The surface covered by this antibody Fv combined a cluster of phenylalanines, a short strand with accessible backbone, and scattered charged side chains. It belonged to a cupin type-2 domain-containing protein from Actinomycetota. All structures and binding effects here were computed, not measured, and could be mistaken.

Target: MTDSGPWTVRNLREIDDAAAGHGFGEIQEARFASKELEATRTGLSLQRIKPDRSSAFAHRHREAEEIYVVLSGSGHAHLDGETIELRPLDALRVAPAVVRSFAAGPDGLELLALGAAHPGDAELIPPAG

Starting antibody: VH: EVKLLESGPGLVAPSESLSITCTISGFKVTHYGVSWIRQPPGKGLEWLGVIWTNGYTVFNSLFKSRLSITRDNSKSQVFLEMDSLQTDDTAMYYCAKDEDYLPAAYWGQGTSVTVSS VL: EIVMTQSPKFMSTSIGDRVNITCKATQNANIQVTWYQQKPGQSPQALIFLATYRATGVPARFTGSGSGTDFTLTINNVKSEDLADYFCLQSVSKERTFGSGTKLEIK

Structure prediction before any mutation:
């Protein structure tokens, strides 16, 4: 039984931006919803790449498959050297070992990222460009 | 405003146990990890361990048999316990706010622990 | 276990100089290296996250570089307030490890 009981409701835009005030905060925003929702098995975050910027870093996972859903804007994903154009409501499944990063178009790129919760699962890698 | 404050016994006899409390404000211990680091006088930093948001702990393997990290979420406190102290365990002990992207981003002021007979 | 070999152990420099402090990891640390500054009598404070990104409030004269096994903290135009010990930390493994530290003295 969690402290919040059997359900939690949070507005994702009201969750603190973890990147704010640090150097990569000029590039992207990251709102980690799982902790605010008190989720124990599901990872959820709201990510935003600012207009005309590219991800501050690339990453991959040891265990978790991730699904990304484009909420707004435009841009592309870099997936192990391949480039995939993205538009609103595209859903992208990425196997754990695939190195991924994103680049935003002129209006920015806003994404949900979903996956099973695995603490310490991410490897952070130099961005592809 | 993020604040961490370590509170410990100051002086501990050899072979006894150490218990230090990290009292936290400005974030929830269920939202960020809390790590423990120590610094012997005049020496460098030694990472001791971390408790993550789900209660999972990781310890430095050199100390693992002697360490315990626990927390009380409702009091916003994290506890470090270390058994079988010896004089070379004399150090400043710190707790720090932790997360994967921003390791040990904010530190407490530290609490001095002296192990002496 | 990943060992971070930090050099130099000591450095004496003049105001206005450029200083390089290095950490070499025994295994690939990707970009998961953080630099800390510890001024005399104070707790450590984060300078650089993810090898290259300055923490809040850190002056632009501090820069970080590197990936993989070789990492460098550069202090351009050294100032008297930069007198401190400097440490790297790898966080690519679950057991984190600090470098042994660099004491920077200002002439």
């Amino acid at each position: 039984m969690t402290d919040s009981g059997p359900w939690t409701v949070r507005n994702l835009r009201e969750i603190d931006d973890a990147a704010a005030g640090h150097g990569f905060g000029e590039i992207q925003e990251a709102r980690f919803a799982s902790k605010e929702l008190e989720a124990t098995r599901t990872g959820l975050s709201l990510q935003r790449i600012k207009p005309d910027r590219s991800s501050a870093f690339a990453h991959r996972h040891r265990e978790a498959e991730e699904i990304y859903v484009v909420l707004s804007g435009s841009g592309h994903a870099h997936l192990d050297g391949e480039t995939i154009e993205l538009r609103p409501l595209d859903a992208l499944r990425v196997a754990p070992a695939v190195v991924r990063s994103f680049a935003a178009g002129p209006d920015g790129l806003e994404l949900l990222a979903l996956g099973a919760a695995h603490p310490g699962d991410a490897e952070l890698i130099p961005p592809a460009g | 405003e993020v604040k961490l404050l370590e509170s410990g016994p100051g002086l501990v006899a050899p072979s006894e146990s150490l218990s230090i409390t990290c009292t936290i404000s400005g974030f929830k211990v269920t939202h960020y990890g809390v790590s423990w680091i120590r610094q012997p006088p005049g020496k460098g930093l030694e990472w001791l361990g971390v408790i993550w948001t789900n209660g999972y702990t990781v310890f430095n393997s050199l100390f693992k048999s002697r360490l315990s990290i626990t927390r009380d979420n409702s009091k916003s406190q994290v506890f470090l316990e270390m058994d079988s102290l010896q004089t070379d365990d004399t150090a400043m002990y710190y707790c720090a706010k932790d997360e994967d992207y921003l390791p040990a981003a904010y530190w407490g002021q530290g609490t001095s622990v002296t192990v002496s007979s | 276990e990943i060992v971070m070999t930090q050099s130099p152990k000591f450095m004496s420099t003049s105001i206005g100089d450029r200083v390089n402090i290095t950490c070499k990891a025994t295994q690939n640390a990707n970009i998961q290296v953080t630099w800390y500054q510890q001024k005399p009598g104070q707790s450590p404070q984060a300078l650089i996250f993810l090898a290259t990104y300055r923490a809040t409030g850190v002056p632009a004269r501090f820069t970080g570089s590197g990936s993989g096994t070789d990492f460098t903290l550069t202090i351009n135009n050294v100032k008297s307030e930069d007198l401190a010990d400097y440490f790297c930390l790898q966080s690519v493994s679950k057991e984190r490890t600090f470098g042994s530290g660099t004491k920077l003295e200002i002439k």

The prefixes H: and L: mark the antibody's heavy and light chains, and residues without a prefix are the target's. Numbering is sequential along each chain and follows no antibody scheme. Each mutant was compared with its parent, the best design up to that point.

The first mutant combined H:Tyr32Arg, H:Leu102Trp and L:Val92Ala. In the parent, H:Tyr32 grazed Lys35, H:Leu102 in CDR-H3 rested against His22 and Phe24, and the backbone of L:Val92 in CDR-L3 hydrogen-bonded to Arg62. This variant was predicted to bind less tightly than the parent. It could not be placed reliably on the target, so no contacts were available to explain the loss.

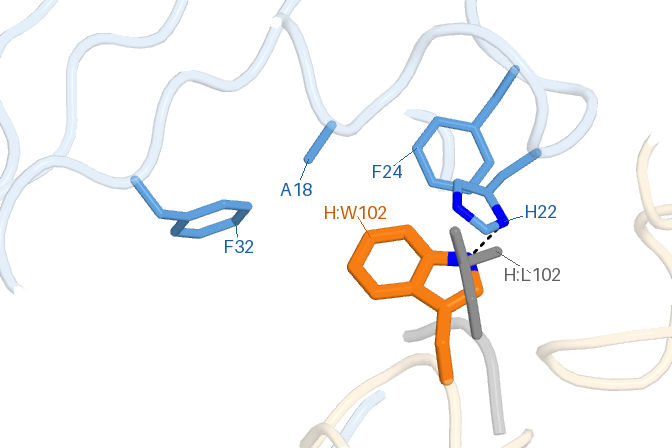
H:Leu102Trp is shown near Ala18, His22, Phe24 and Phe32, with the old side chain gray, the new one orange and target residues blue. Here and below, any dashes link polar atoms that lie close in one sampled model; some don't hold up in repeat predictions, and the text doesn't count them.

The second mutant carried H:Thr53Ser, H:Leu102Asn and L:Asn30Gly. H:Thr53 had no lasting contact, H:Leu102 lay against His22 and Phe24, and L:Asn30 in CDR-L1 brushed the strand from Glu123 to Ile125. The prediction was a large improvement, and this mutant became the parent. H:Ser53 still made no steady contact, while H:Asn102 and L:Gly30 touched the target only lightly. The antibody shifted, however, bringing H:Trp52 onto Pro119 and Gly120 and H:Asn54 onto Thr40, while L:Tyr53 and L:Thr56 lost hydrogen bonds to the target backbone. The new seating may explain the gain, although no single mutation could be credited.

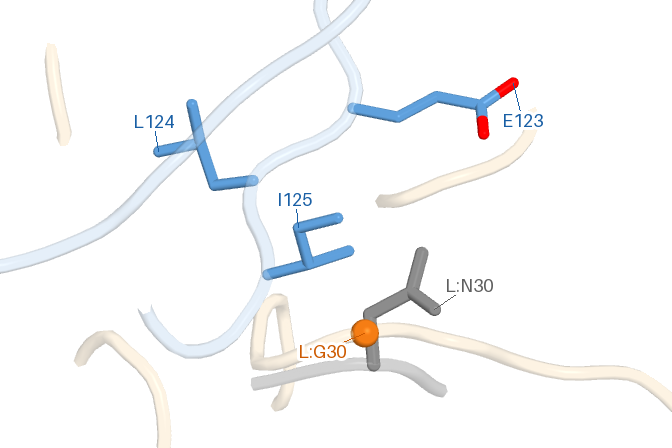
L:Asn30Gly is shown beside Glu123, Leu124 and Ile125.

Next came H:Asp100Glu, L:Gln32Leu and L:Val92His. H:Asp100 touched Ala18 and Phe32 and formed a salt bridge with Lys35. L:Gln32 hydrogen-bonded to the backbone of Ala122 and Leu124, and L:Val92 contacted Arg62 and Glu123. Against the parent, predicted binding was weaker. The salt bridge and the Arg62 bond survived, but H:Glu100 lost Ala18, and L:Leu32 lay on the strand without bonding to it. Leucine lacks glutamine's amide, which plausibly contributed to the loss.

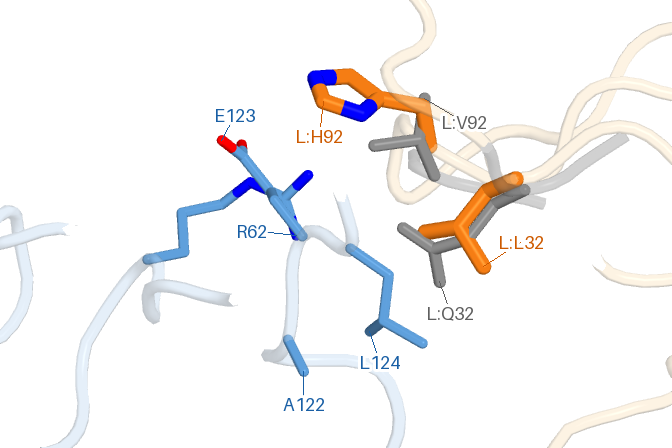
L:Gln32Leu and L:Val92His are shown with Arg62, Ala122, Glu123 and Leu124.

The fourth mutant joined H:Tyr101Phe, L:Ala29Val, L:Ile31Ala and L:Ser93Leu. H:Tyr101 sat among Ala18, Phe24, Phe32 and Phe57. L:Ile31 covered Phe57 and Leu124 through Pro126, pairing its backbone with that of Leu124, while L:Ala29 and L:Ser93 skimmed Leu124 and Arg62, respectively. The variant was predicted to bind far less tightly than the parent, and no dependable complex emerged. Trimming isoleucine to alanine may have removed useful hydrophobic surface, but that change was not tested alone.

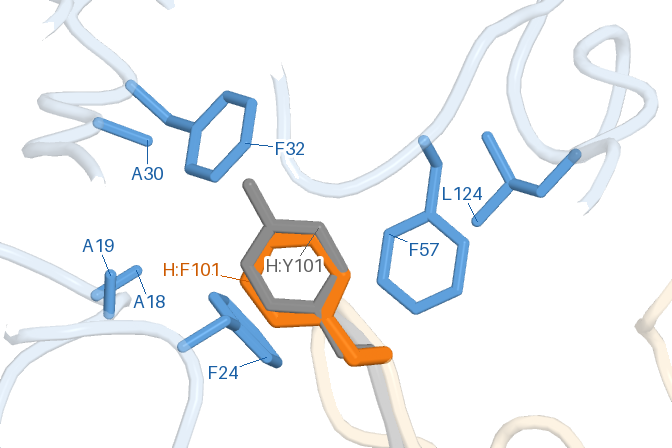
H:Tyr101Phe is shown among target residues including Ala18, Phe24, Phe32 and Phe57.

The fifth mutant carried only H:Tyr101Gly, at the CDR-H3 tyrosine facing Ala18 and the phenylalanine cluster. The computed result was a large regression from the parent, with no trustworthy binding geometry. Glycine removes the ring and loosens the backbone, so both hydrophobic packing and loop shape probably suffered.

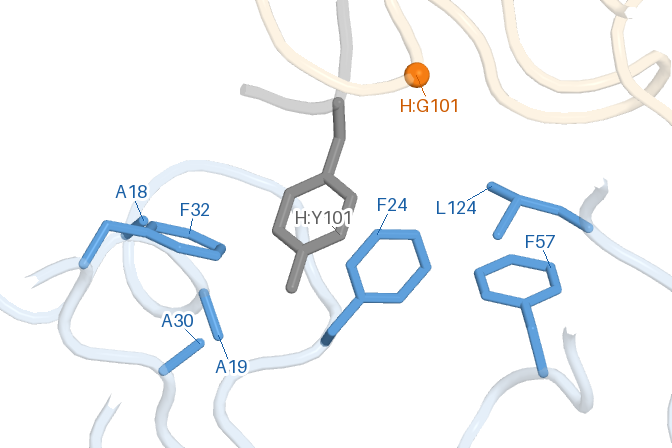
H:Tyr101Gly is shown with neighbors including Phe24, Phe32, Phe57 and Leu124.

H:Trp52Tyr, H:Tyr56Phe, L:Ile31Val and L:Gln32Arg were then made together. In CDR-H2, H:Trp52 lay on Pro119 and Gly120 and H:Tyr56 on Pro119, while L:Ile31 and L:Gln32 held the strand around Leu124. Relative to the parent, modelled binding was much weaker. The antibody's position was uncertain, but disturbing two separate patches at once may have been costly, even with mostly conservative replacements.

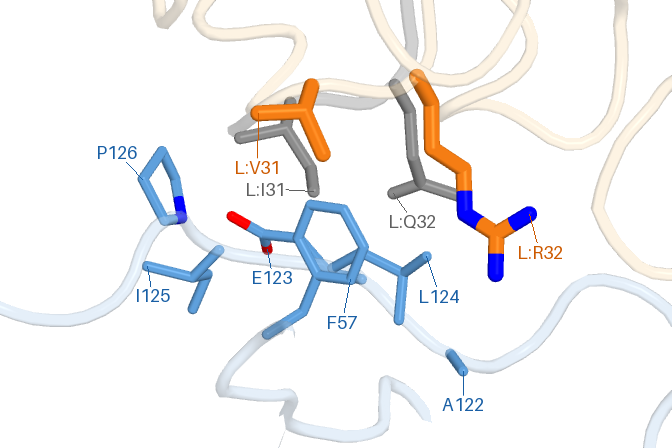
L:Ile31Val and L:Gln32Arg are shown with Phe57 and Ala122 through Pro126.

The seventh mutant comprised H:Tyr32Phe, H:Trp52Phe, L:Gln32Leu and L:Thr56Asp. H:Tyr32 and L:Thr56 only just reached Lys35 and Gly21, respectively, whereas H:Trp52 covered Pro119 and Gly120 and L:Gln32 bonded to the strand. This variant was expected to bind far less tightly than the parent. It gave no reliable structure, though losing the glutamine amide was again a plausible contributor.

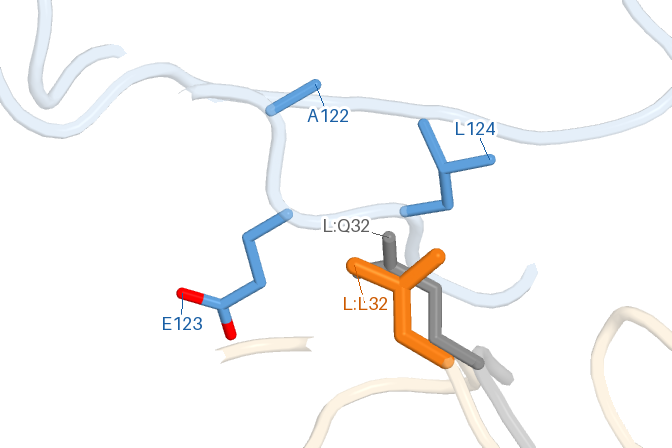
L:Gln32Leu is shown beside Ala122, Glu123 and Leu124.

The eighth mutant brought together H:Tyr32Phe, H:Asp100Thr, L:Gln32Asn and L:Tyr53Phe. H:Tyr32 grazed Lys35, H:Asp100 paired with that lysine's charge, L:Gln32 bonded to the strand, and L:Tyr53 leaned on Gly23 and Phe24. The prediction was a steep regression from the parent, without a credible placement. Threonine cannot form a salt bridge, and asparagine has a shorter reach than glutamine, so either might have mattered.

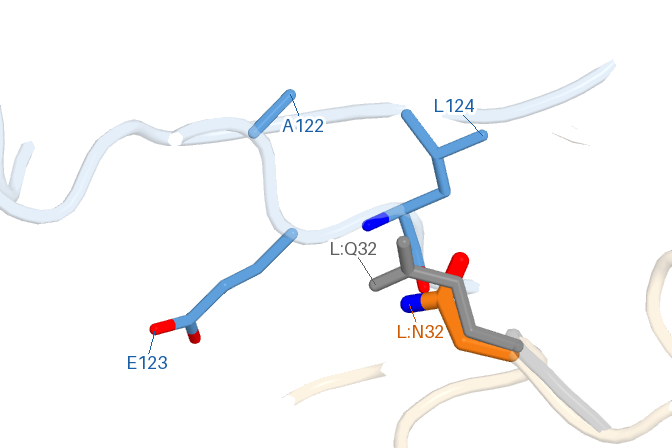
L:Gln32Asn is shown near Ala122, Glu123 and Leu124, with the mutant laid onto the parent's pose.

H:Tyr56Ile, H:Asn102Asp, L:Leu50Gly and L:Lys94Ala followed. H:Tyr56 met Pro119, H:Asn102 brushed His22, L:Leu50 in CDR-L2 nestled against Phe24, Phe57 and Leu124, and L:Lys94 had no persistent partner. Compared with the parent, computed binding was far weaker. The new contacts could not be established, but removing the leucine side chain may have left a gap against the hydrophobic patch.

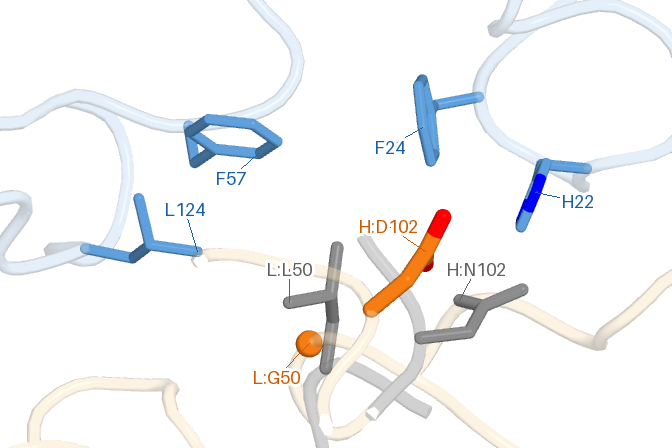
L:Leu50Gly and H:Asn102Asp are shown with His22, Phe24, Phe57 and Leu124.

The tenth mutant had a single mutation, H:Asn102Ile, where the asparagine lightly touched His22. It was predicted to bind more tightly than the parent and was carried forward. The isoleucine made no steady contact with the target, so the contacts did not explain the gain.

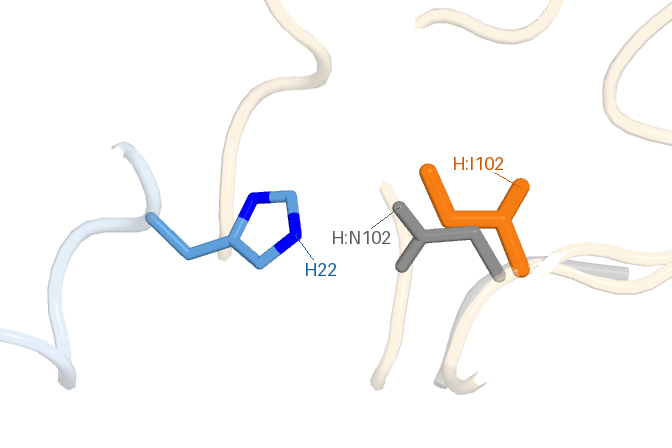
H:Asn102Ile is shown with His22.

The next mutant combined H:Trp52Glu, H:Asp100Glu, L:Gln32Glu and L:Val92Gly. The original residues engaged, in order, Pro119 and Gly120; Ala18, Phe32 and Lys35; Ala122 through Leu124; and Arg62 and Glu123. The modelled outcome was a regression from the parent. H:Glu100 kept its partners, but H:Glu52 merely grazed Pro119, L:Glu32 lost the Ala122 bond, and neither light-chain position packed against Glu123 any longer. These losses apparently outweighed the hydrogen bonds regained by L:Tyr53 and L:Thr56. Glutamate normally cannot donate a hydrogen bond, and Glu123 may also have repelled it.

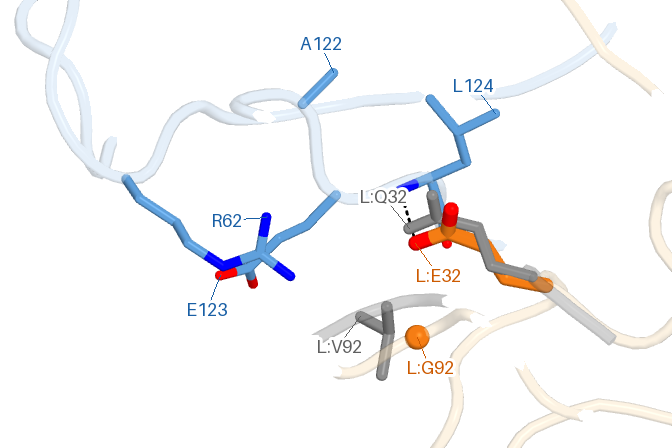
L:Gln32Glu and L:Val92Gly are shown with Arg62, Ala122, Glu123 and Leu124.

The twelfth mutant carried H:Tyr32Phe, L:Ile31Val and L:Phe49Leu. In this parent, H:Tyr32 hydrogen-bonded to Lys35, L:Ile31 spanned Phe57 and the strand, and the framework residue L:Phe49 touched His22 and Phe24. Against the parent, predicted binding was weaker. L:Leu49 kept both partners, but H:Phe32 touched Lys35 without bonding and L:Val31 no longer reached Phe57. Among other rearrangements, L:Gln32 lost its Ala122 bond. The missing hydroxyl and shorter side chains may together have loosened the fit.

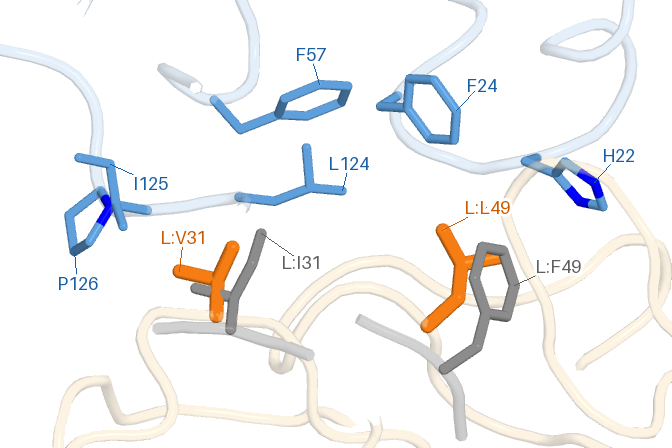
L:Ile31Val and L:Phe49Leu are shown with His22, Phe24, Phe57 and Leu124 through Pro126.

H:Glu99Asp, H:Tyr101Phe, L:Phe49His and L:Val92Ser came next. H:Glu99 had no stable contact, H:Tyr101 met Ala18, His22 and the phenylalanine cluster, L:Phe49 lay on His22 and Phe24, and L:Val92 contacted Arg62 and Glu123. The prediction was an improvement, making this mutant the parent. H:Asp99 now hydrogen-bonded to His22, L:His49 bonded to that residue's backbone, and H:Ile102 settled against it. H:Phe101 retained the tyrosine's contacts, and L:Ser92 kept the Arg62 bond. Better polar pairing around His22 was a likely reason, though the mutations were not separated.

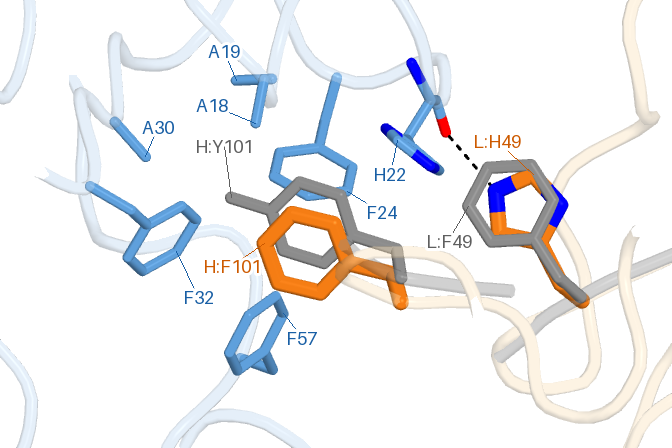
H:Tyr101Phe and L:Phe49His are shown with residues including His22, Phe24, Phe32 and Phe57.

The fourteenth mutant introduced L:Gly30Arg, L:Thr56Arg and L:Ser93Thr. The old residues made only glancing contacts: L:Gly30 with Leu124 and Pro126, L:Thr56 with Gly21, and L:Ser93 with Arg62. This variant was predicted to bind less tightly than the parent. L:Arg56 bonded to the backbone of Ala20 and Gly21, and L:Thr93 changed little. L:Arg30 formed a salt bridge with Glu123 but also approached Arg60 and Arg62, while L:Lys94 lost its contact with Arg62. Repulsion between positive charges may have outweighed the added contacts.

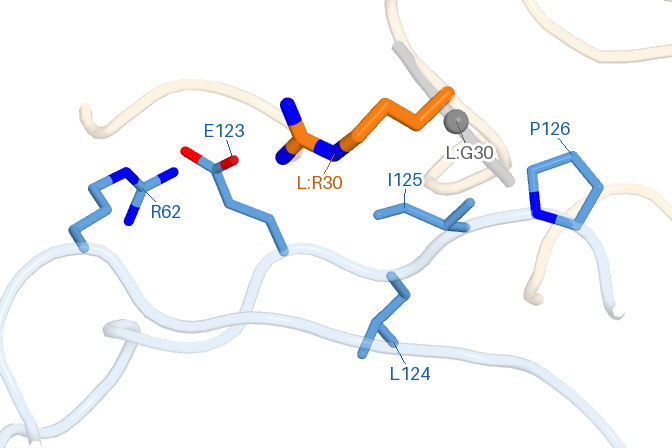
L:Gly30Arg is shown with Arg62 and Glu123 through Pro126.

The best design overall was the thirteenth mutant, which had a confidently modelled interface and was predicted to bind far better than the start. Relative to the starting antibody, it carried H:Thr53Ser, H:Glu99Asp, H:Tyr101Phe, H:Leu102Ile, L:Asn30Gly, L:Phe49His and L:Val92Ser.

Final antibody: VH: EVKLLESGPGLVAPSESLSITCTISGFKVTHYGVSWIRQPPGKGLEWLGVIWSNGYTVFNSLFKSRLSITRDNSKSQVFLEMDSLQTDDTAMYYCAKDDDFIPAAYWGQGTSVTVSS VL: EIVMTQSPKFMSTSIGDRVNITCKATQNAGIQVTWYQQKPGQSPQALIHLATYRATGVPARFTGSGSGTDFTLTINNVKSEDLADYFCLQSSSKERTFGSGTKLEIK

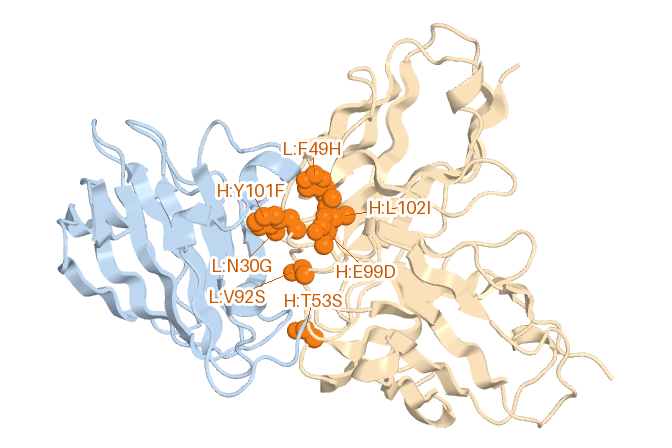
The whole final complex is shown with the target pale blue, the antibody pale orange and side chains that differ from the start as orange spheres.

The predictions favored an aromatic ring at H:101 against Phe24, Phe32 and Phe57, with no evident need for a hydroxyl, and isoleucine over asparagine at H:102. Only those positions were mutated alone, so the other preferences were more tentative. They included hydrophobic bulk at L:Ile31 and L:Leu50, an amide at L:Gln32 for the strand backbone, and H:Trp52 over Pro119. The favored designs also paired H:Asp100 with Lys35, and the best gave His22 polar partners in H:Asp99 and L:His49. The predictions argued against stripping side chains from the hydrophobic center, replacing L:Gln32, or exchanging the small L:Gly30 for a positive residue near Arg60 and Arg62.